User: What chemical problem does this site on the DnaT-like ssDNA-binding protein of Marispirochaeta aestuarii pose for a 63-residue minibinder?

The target sequence is: MTEGSEAASSAYPAETGKIFIVEDGSGVPGATSYLSILQADEYHGPRLNSVWINAQPAEKEKALIEASRYLEEEFGHKWVGFRRSCYQGLGWPRYGARNGLGERIEGIPRGVLRAAAEAALGILRGKNFPWAETARFIQPYIEKY

The starting binder is: MLEELKKIHERAKRGEVSEEELEDFRRRAQKKLESMPPEEADKTSWELGKILEKVQKEIDKHR

Predicted structure:
């Protein structure tokens, strides 16, 4: 069965403005999510997050879009460095970001991906999720003022 | 543009730089970086970022 490739990658609002568009680290124009469903499943599966594991693909996509929007609303004006393109839908990837070893950060930092995955789970759980703790994963990647 | 930011930094130490001026610089820098080769843009962005942080701290101190 080779049909798995058409998995529900975009459920709402479906048509002209594809709402679920994954940033893969290349600076994807109009991206709306830091994670694919597969990436989020790979994060949550080993952690046994059953709410995520049992959610429908459309629910997962919505949660990932909402999580990514939350990160941009809360931190988008503080990301270190500069966007690589004015067309990218999300704040990452960036120019001028370095890790603790002084190495250039390619694509999307792991902490940003983790924050998006945790925020998306929180959205599915209905907002009792401790958002402040999730924000800790992004602290190395925001400007300190 | 790095030299311009250094001058902005000196003015910021004297309380002469507003949030609006810094945002204008960021916008102009963003457009210029997009026209550079990626390797040069990354190096320049990193250097700018170090100074931008200092400028913001000066602006906050004088507010």
């Amino acid at each position: 069965m080779t049909e798995g490739s058409e998995a529900a990658s975009s459920a709402y609002p479906a048509e002209t403005g594809k709402i679920f568009i994954v940033e893969d680290g290349s600076g994807v124009p109009g991206a709306t999510s830091y994670l694919s469903i597969l990436q989020a499943d790979e994060y949550h599966g080993p952690r046994l997050n059953s709410v995520w594991i049992n959610a429908q693909p459309a629910e997962k996509e919505k949660a990932l879009i909402e999580a990514s929007r939350y990160l941009e609303e809360e931190f988008g004006h503080k990301w270190v460095g500069f966007r690589r393109s004015c067309y990218q839908g999300l704040g990452w990837p960036r120019y001028g970001a370095r890790n603790g070893l002084g190495e250039r950060i390619e694509g999307i930092p792991r902490g940003v991906l983790r924050a998006a995955a945790e925020a998306a789970l929180g959205i599915l759980r209905g907002k009792n999720f401790p958002w402040a703790e999730t924000a800790r994963f992004i602290q190395p990647y925001i400007e300190k003022y | 543009m790095l030299e311009e930011l250094k001058k902005i930094h000196e003015r910021a130490k004297r309380g002469e730089v507003s949030e609006e001026e810094l945002e204008d610089f960021r916008r102009r820098a963003q457009k210029k970086l997009e026209s550079m080769p990626p390797e040069e843009a990354d190096k320049t962005s990193w250097e700018l970022g170090k100074i931008l942080e200092k400028v913001q701290k000066e602006i906050d101190k004088h507010r």

Advisor: The site is made of loops that mix aromatic rings (F82, Y95, Y145), charged side chains (R98, R104, E143) and accessible backbone (R83, C86, G96). A binder has to cover the rings while accommodating the polar groups beside them. This one approaches with helices 2 and 3. Positions up to 63 here are the binder's, and higher ones the target's. All structures and binding effects are computed from modelled interfaces, not measured.

User: What would you expect from S45→L in the first round?

Advisor: Expect much weaker binding. S45, on helix 3, sits against the target's F82 and Y95, and with leucine no reliable complex emerges. There is probably too little room for it.

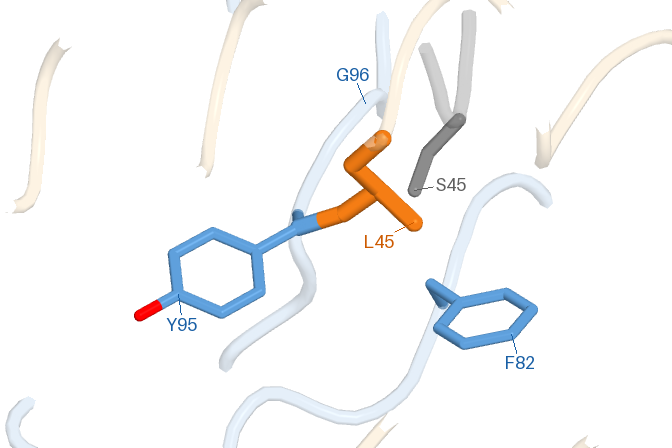
S45→L beside F82 and Y95, with the old side chain gray, the new one orange and target residues blue. Here and below, any dashes link polar atoms that lie close in one sampled model; the text follows the consensus of the predictions, so the two can differ.

User: Are Q30→N, L33→K and E34→D together worth it?

Advisor: Probably not; binding is predicted to fall sharply. On helix 2, Q30 and L33 lie against F82, while Q30 and E34 hydrogen-bond to the backbone of R83 and C86, respectively. The variant has no dependable placement. Shorter reach or a buried charge could be responsible, but the swaps can't be separated.

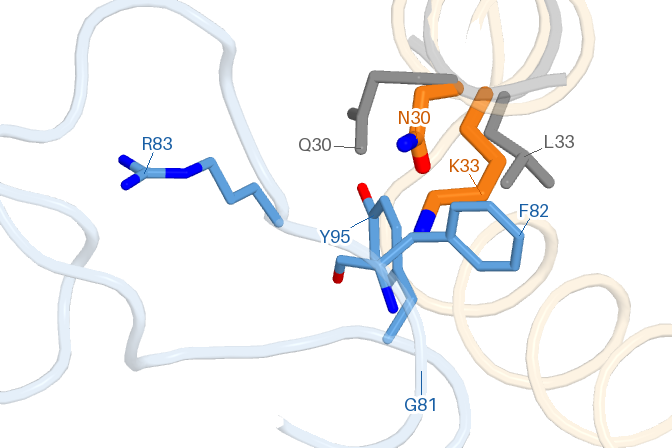
Q30→N and L33→K near F82 and R83, overlaid on the earlier pose.

User: How would binding shift with Q30→V, E34→Q and L48→F?

Advisor: It would likely weaken greatly, and the model cannot settle on an arrangement. Valine cannot make Q30's side-chain hydrogen bond, glutamine removes E34's charge, and phenylalanine adds bulk where helix 3's L48 meets F82. Any of these might matter.

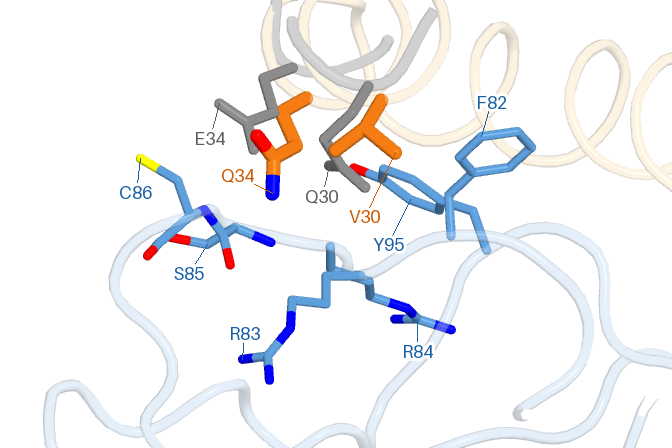
E34→Q and Q30→V near F82, R83 and C86, overlaid on the earlier pose.

User: What is the impact of L33→E alone?

Advisor: Predicted binding strength drops steeply. Leucine's contact with F82 gives way to an uncertain pose. A carboxylate is costly to strip of water, and a phenyl ring probably offers little in return.

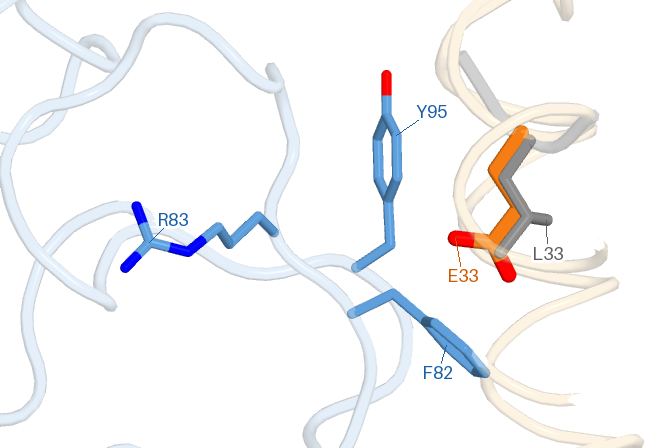
L33→E near F82 and Y95, overlaid on the earlier pose.

User: What should I expect from S45→D?

Advisor: Expect far weaker binding, with no trustworthy fit. Aspartate puts extra size and a charge where serine meets F82 and Y95. Since leucine also fares badly, limited space is a plausible shared cause.

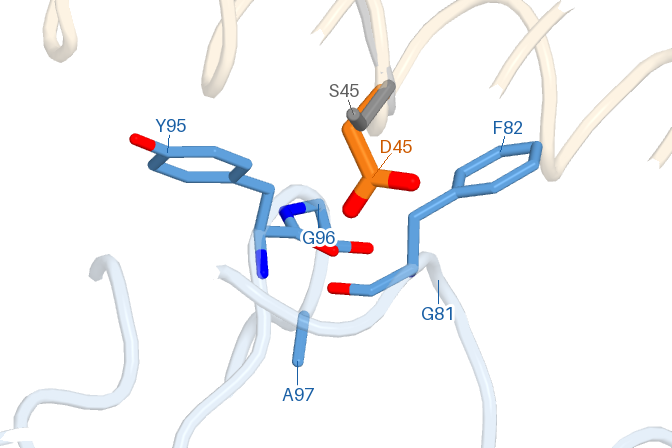
S45→D near F82 and Y95, overlaid on the earlier pose.

User: I'm thinking about H9→Y. Worth it?

Advisor: Not for binding; essentially no change is expected. Position 9 is on helix 1, and neither residue makes lasting contact with the target. The starting design remains the current lead.

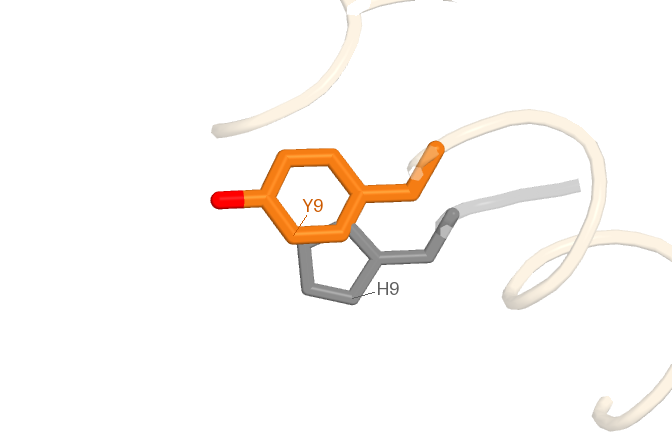
H9→Y, with no target residue close enough to draw.

User: How would binding respond to E39→D, W46→Y and E53→M?

Advisor: It would probably strengthen, and this becomes the current lead. All three are on helix 3. E39 has no stable partner, whereas D39 forms a salt bridge with R104. Y46 rests against G96 and R98 as tryptophan does. M53 only grazes Y145, where E53 grazes both K144 and Y145, and Q56 loses its Y145 contact. The new salt bridge is an appealing explanation, but no swap is tested alone.

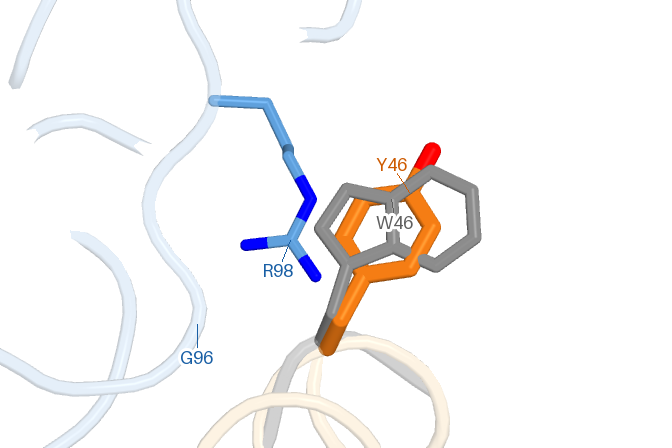
W46→Y beside G96 and R98.

User: What do Q30→R, D42→N and Y46→L do to that lead?

Advisor: Predicted binding falls heavily, leaving no credible pose. D42, on helix 3, forms salt bridges with R98 and R104 and a hydrogen bond to G96's backbone. Asparagine gives up that charge, leucine removes the ring at 46, and arginine puts a positive charge near R83. Their separate costs are unknown.

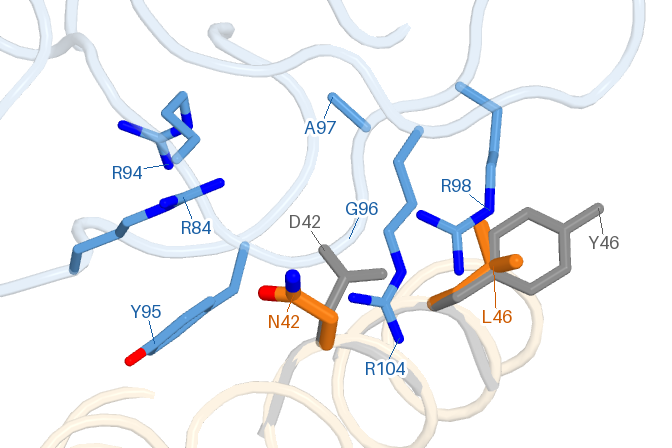
D42→N and Y46→L near G96, R98 and R104, overlaid on the earlier pose.

User: What would you expect from L33→S?

Advisor: Expect much weaker binding. Serine touches Y95 but loses leucine's contact with F82, which suggests that the position needs enough hydrocarbon to cover that ring.

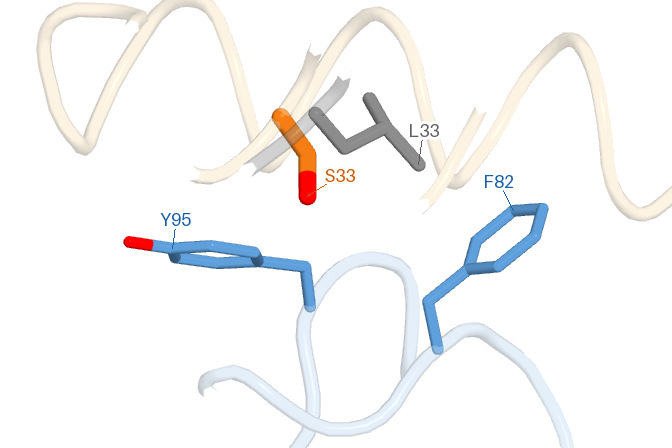
L33→S beside F82 and Y95.

User: Is Y46→K worth trying?

Advisor: Probably not; a large loss is predicted, with no secure placement. Tyrosine offers a flat surface to G96 and R98, as tryptophan does. Lysine lacks that surface and may also be repelled by the arginine.

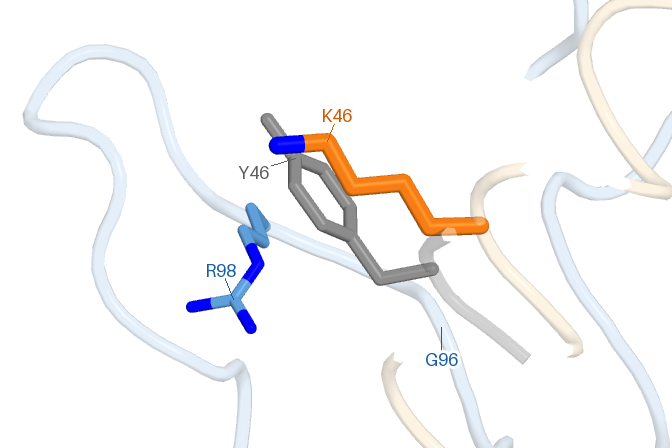
Y46→K beside G96 and R98.

User: How would binding shift with D39→E, D42→L and L52→M?

Advisor: It would likely weaken greatly, and no convincing complex forms in the model. Leucine cannot reproduce D42's salt bridges or hydrogen bond, making it a natural suspect. However, the round also lengthens the R104 partner at 39 and alters L52, which meets F82 from helix 3.

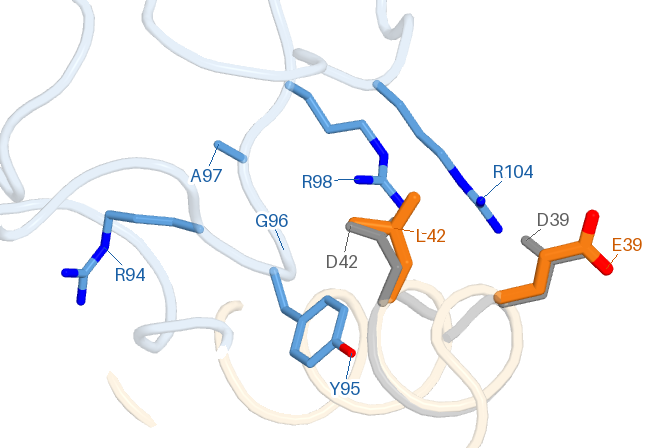
D42→L and D39→E near G96, R98 and R104, overlaid on the earlier pose.

User: What effect does L48→E have?

Advisor: Computed binding strength decreases sharply, and the pose becomes unreliable. L48 is part of the nonpolar surface around F82, where a charge is probably hard to bury.

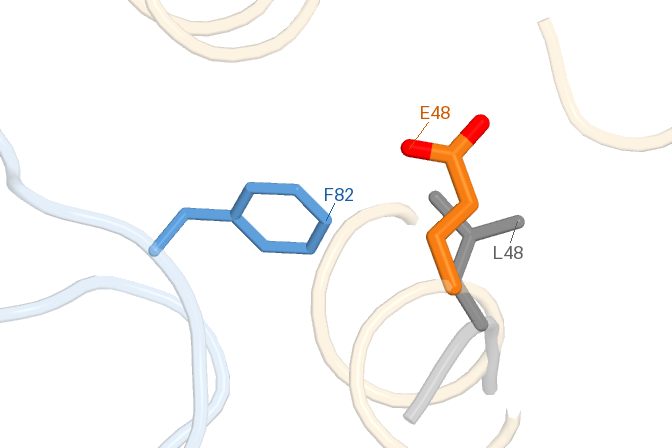
L48→E beside F82.

User: What do you anticipate from L33→W?

Advisor: Expect far weaker binding. Tryptophan is hydrophobic, yet the model finds no firm replacement for leucine's fit against F82. Size and shape seem to matter here too.

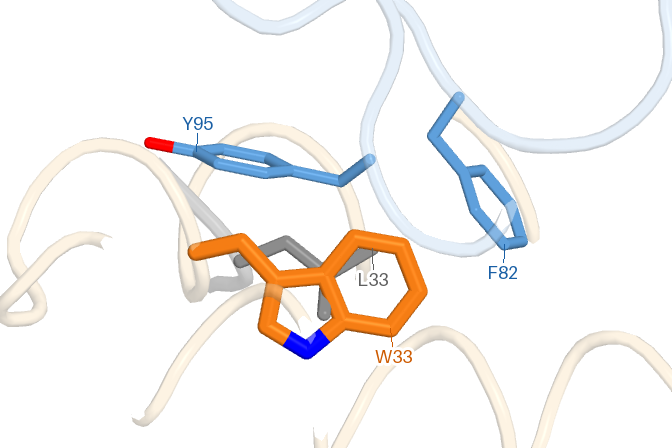
L33→W beside F82 and Y95.

User: Would P38→A be worthwhile?

Advisor: Not for binding, which is predicted to stay about level. Both residues merely brush Y95 from the start of helix 3. Q56 regains its Y145 contact without evident benefit, and the current lead keeps proline.

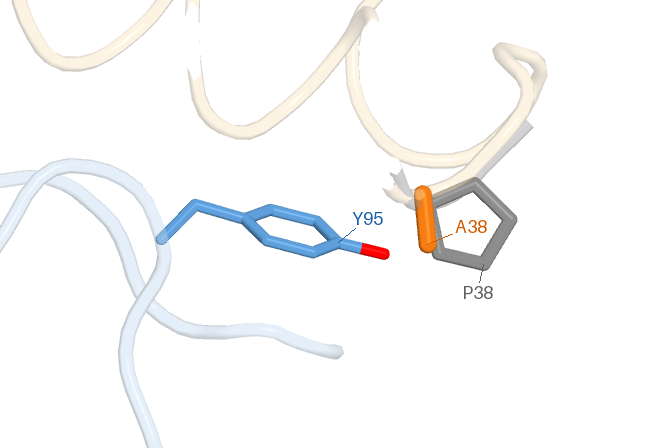
P38→A near Y95.

User: How would binding change with D42→E?

Advisor: It would likely weaken. Glutamate keeps the G96 hydrogen bond and the R98 salt bridge, but touches R104 without forming a salt bridge. It adds contact with Y95, while Q30 gains contact with R83 and Q56 with Y145, yet these don't compensate. Aspartate's shorter reach apparently suits the pair of arginines better.

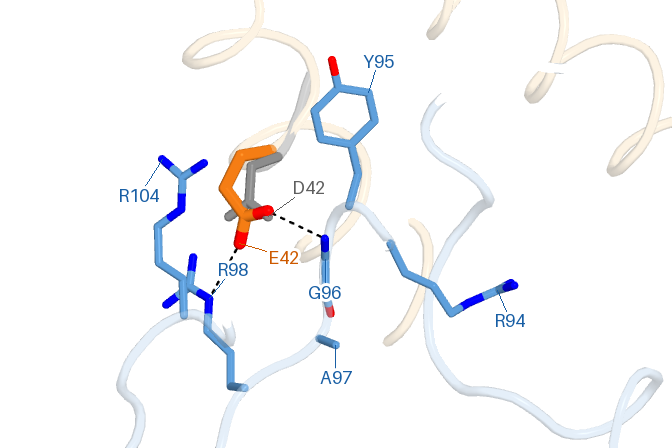
D42→E among Y95, G96, R98 and R104.

User: What is the impact of E34→L, D42→Q and Q56→F?

Advisor: Predicted binding strength falls a long way, and the binder adopts a different pose. L34 meets R104 instead of S85 and C86, Q42 has no consistent partner, and F56, late in helix 3, lands on C86. Losing both acids may undo the original alignment, though no single swap can be blamed.

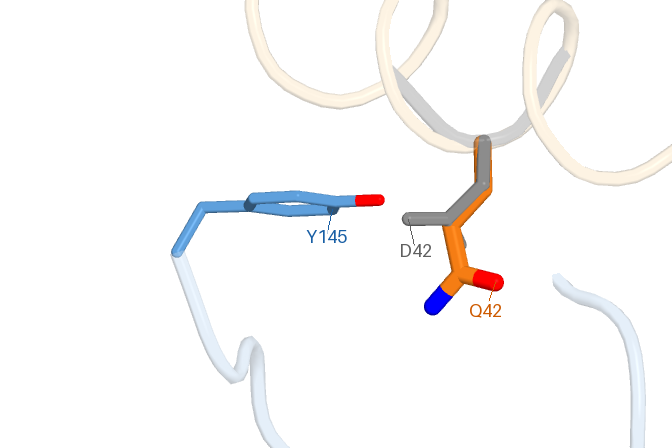
D42→Q with the target's Y145, the old binder overlaid on the new pose.

User: What would you expect from D60→N?

Advisor: Expect stronger binding, probably, so the current lead takes this swap. Near the end of helix 3, both residues only skim Y145. Q56 regains contact with that ring, but it also does so in rounds that bring no gain. Removing a negative charge near the target's C-terminus might help; the contacts don't settle it.

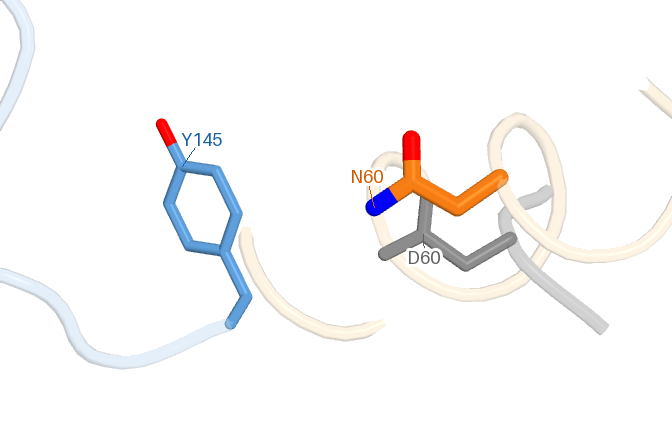
D60→N near Y145.

User: Is L33→I worth making?

Advisor: Probably, yes. A gain in binding is predicted, and it joins the current lead. Isoleucine keeps the F82 contact and adds Y95, while M53 comes to rest against E143. Branching closer to the backbone may let it fit both rings without changing size or polarity.

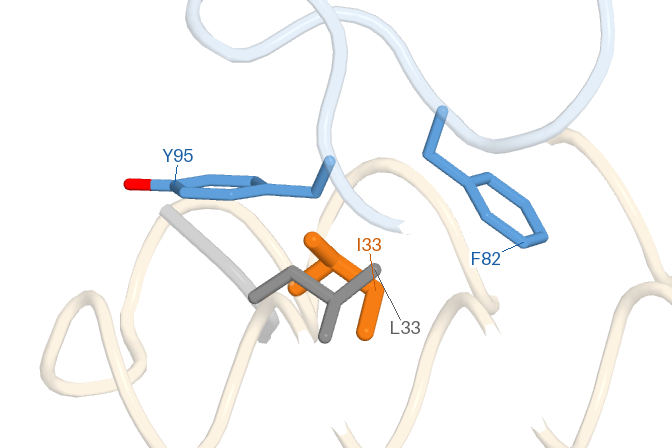
L33→I beside F82 and Y95.

User: How would binding shift with Q30→Y?

Advisor: It would likely weaken greatly, with no well-defined pose, so Q30 stays. Glutamine lies along F82 and R83 and hydrogen-bonds to R83's backbone. A large, rigid ring probably cannot match that geometry.

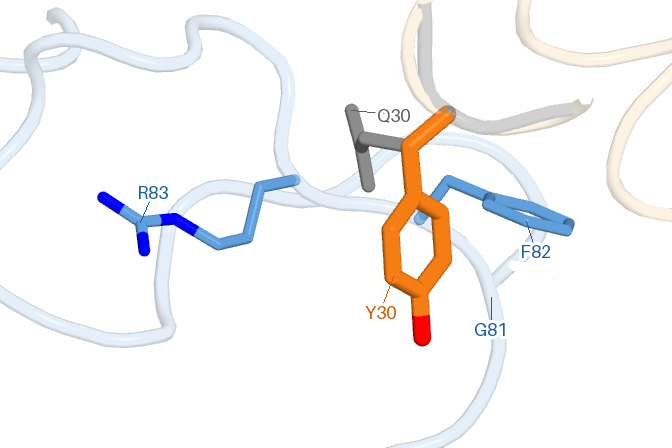
Q30→Y near F82 and R83, overlaid on the earlier pose.

User: Which design comes out best overall?

Advisor: The one carrying E39→D, W46→Y, E53→M, D60→N and L33→I. It is predicted to bind far better than the start, with a confidently modelled interface.

Its sequence is: MLEELKKIHERAKRGEVSEEELEDFRRRAQKKIESMPPDEADKTSYELGKILMKVQKEINKHR

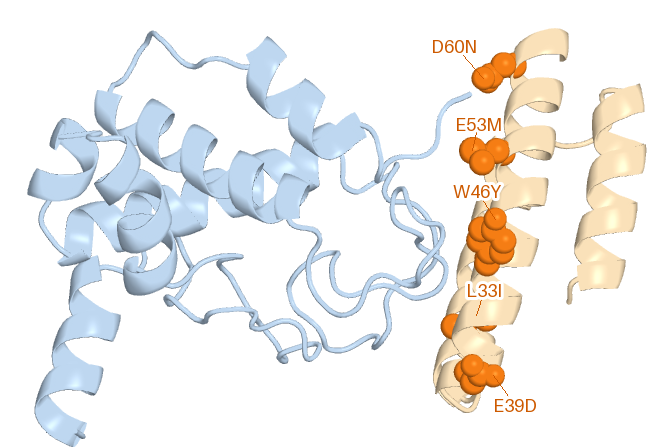
The final complex, with the target pale blue, the binder pale orange and the changed side chains as orange spheres.

User: So what does this target want from a binder?

Advisor: The predictions favor a close, largely nonpolar fit around F82, supplied by A29, I33, S45, L48 and L52, with A41, I33 and S45 meeting Y95. Position 33 does best with a medium-sized aliphatic side chain, especially isoleucine, and 45 with the small serine.

At the target's arginines they favor acids: aspartate at 42 to span R98 and R104, supported by D39, with an aromatic ring at 46 against G96 and R98. Q30 and E34 hold the loop backbone, although E34 is never changed alone. At the edge, R26 pairs with E143, M53 lies against it, and Q56 and K57 meet Y145, with neutral asparagine preferred to aspartate at 60.

The predictions argue against charge at 33, 45 or 48, much smaller or larger residues at 33, bulk at 30 or 45, lysine at 46, and lengthening D42. Every variant that neutralizes D42 also fares badly, though always alongside other swaps.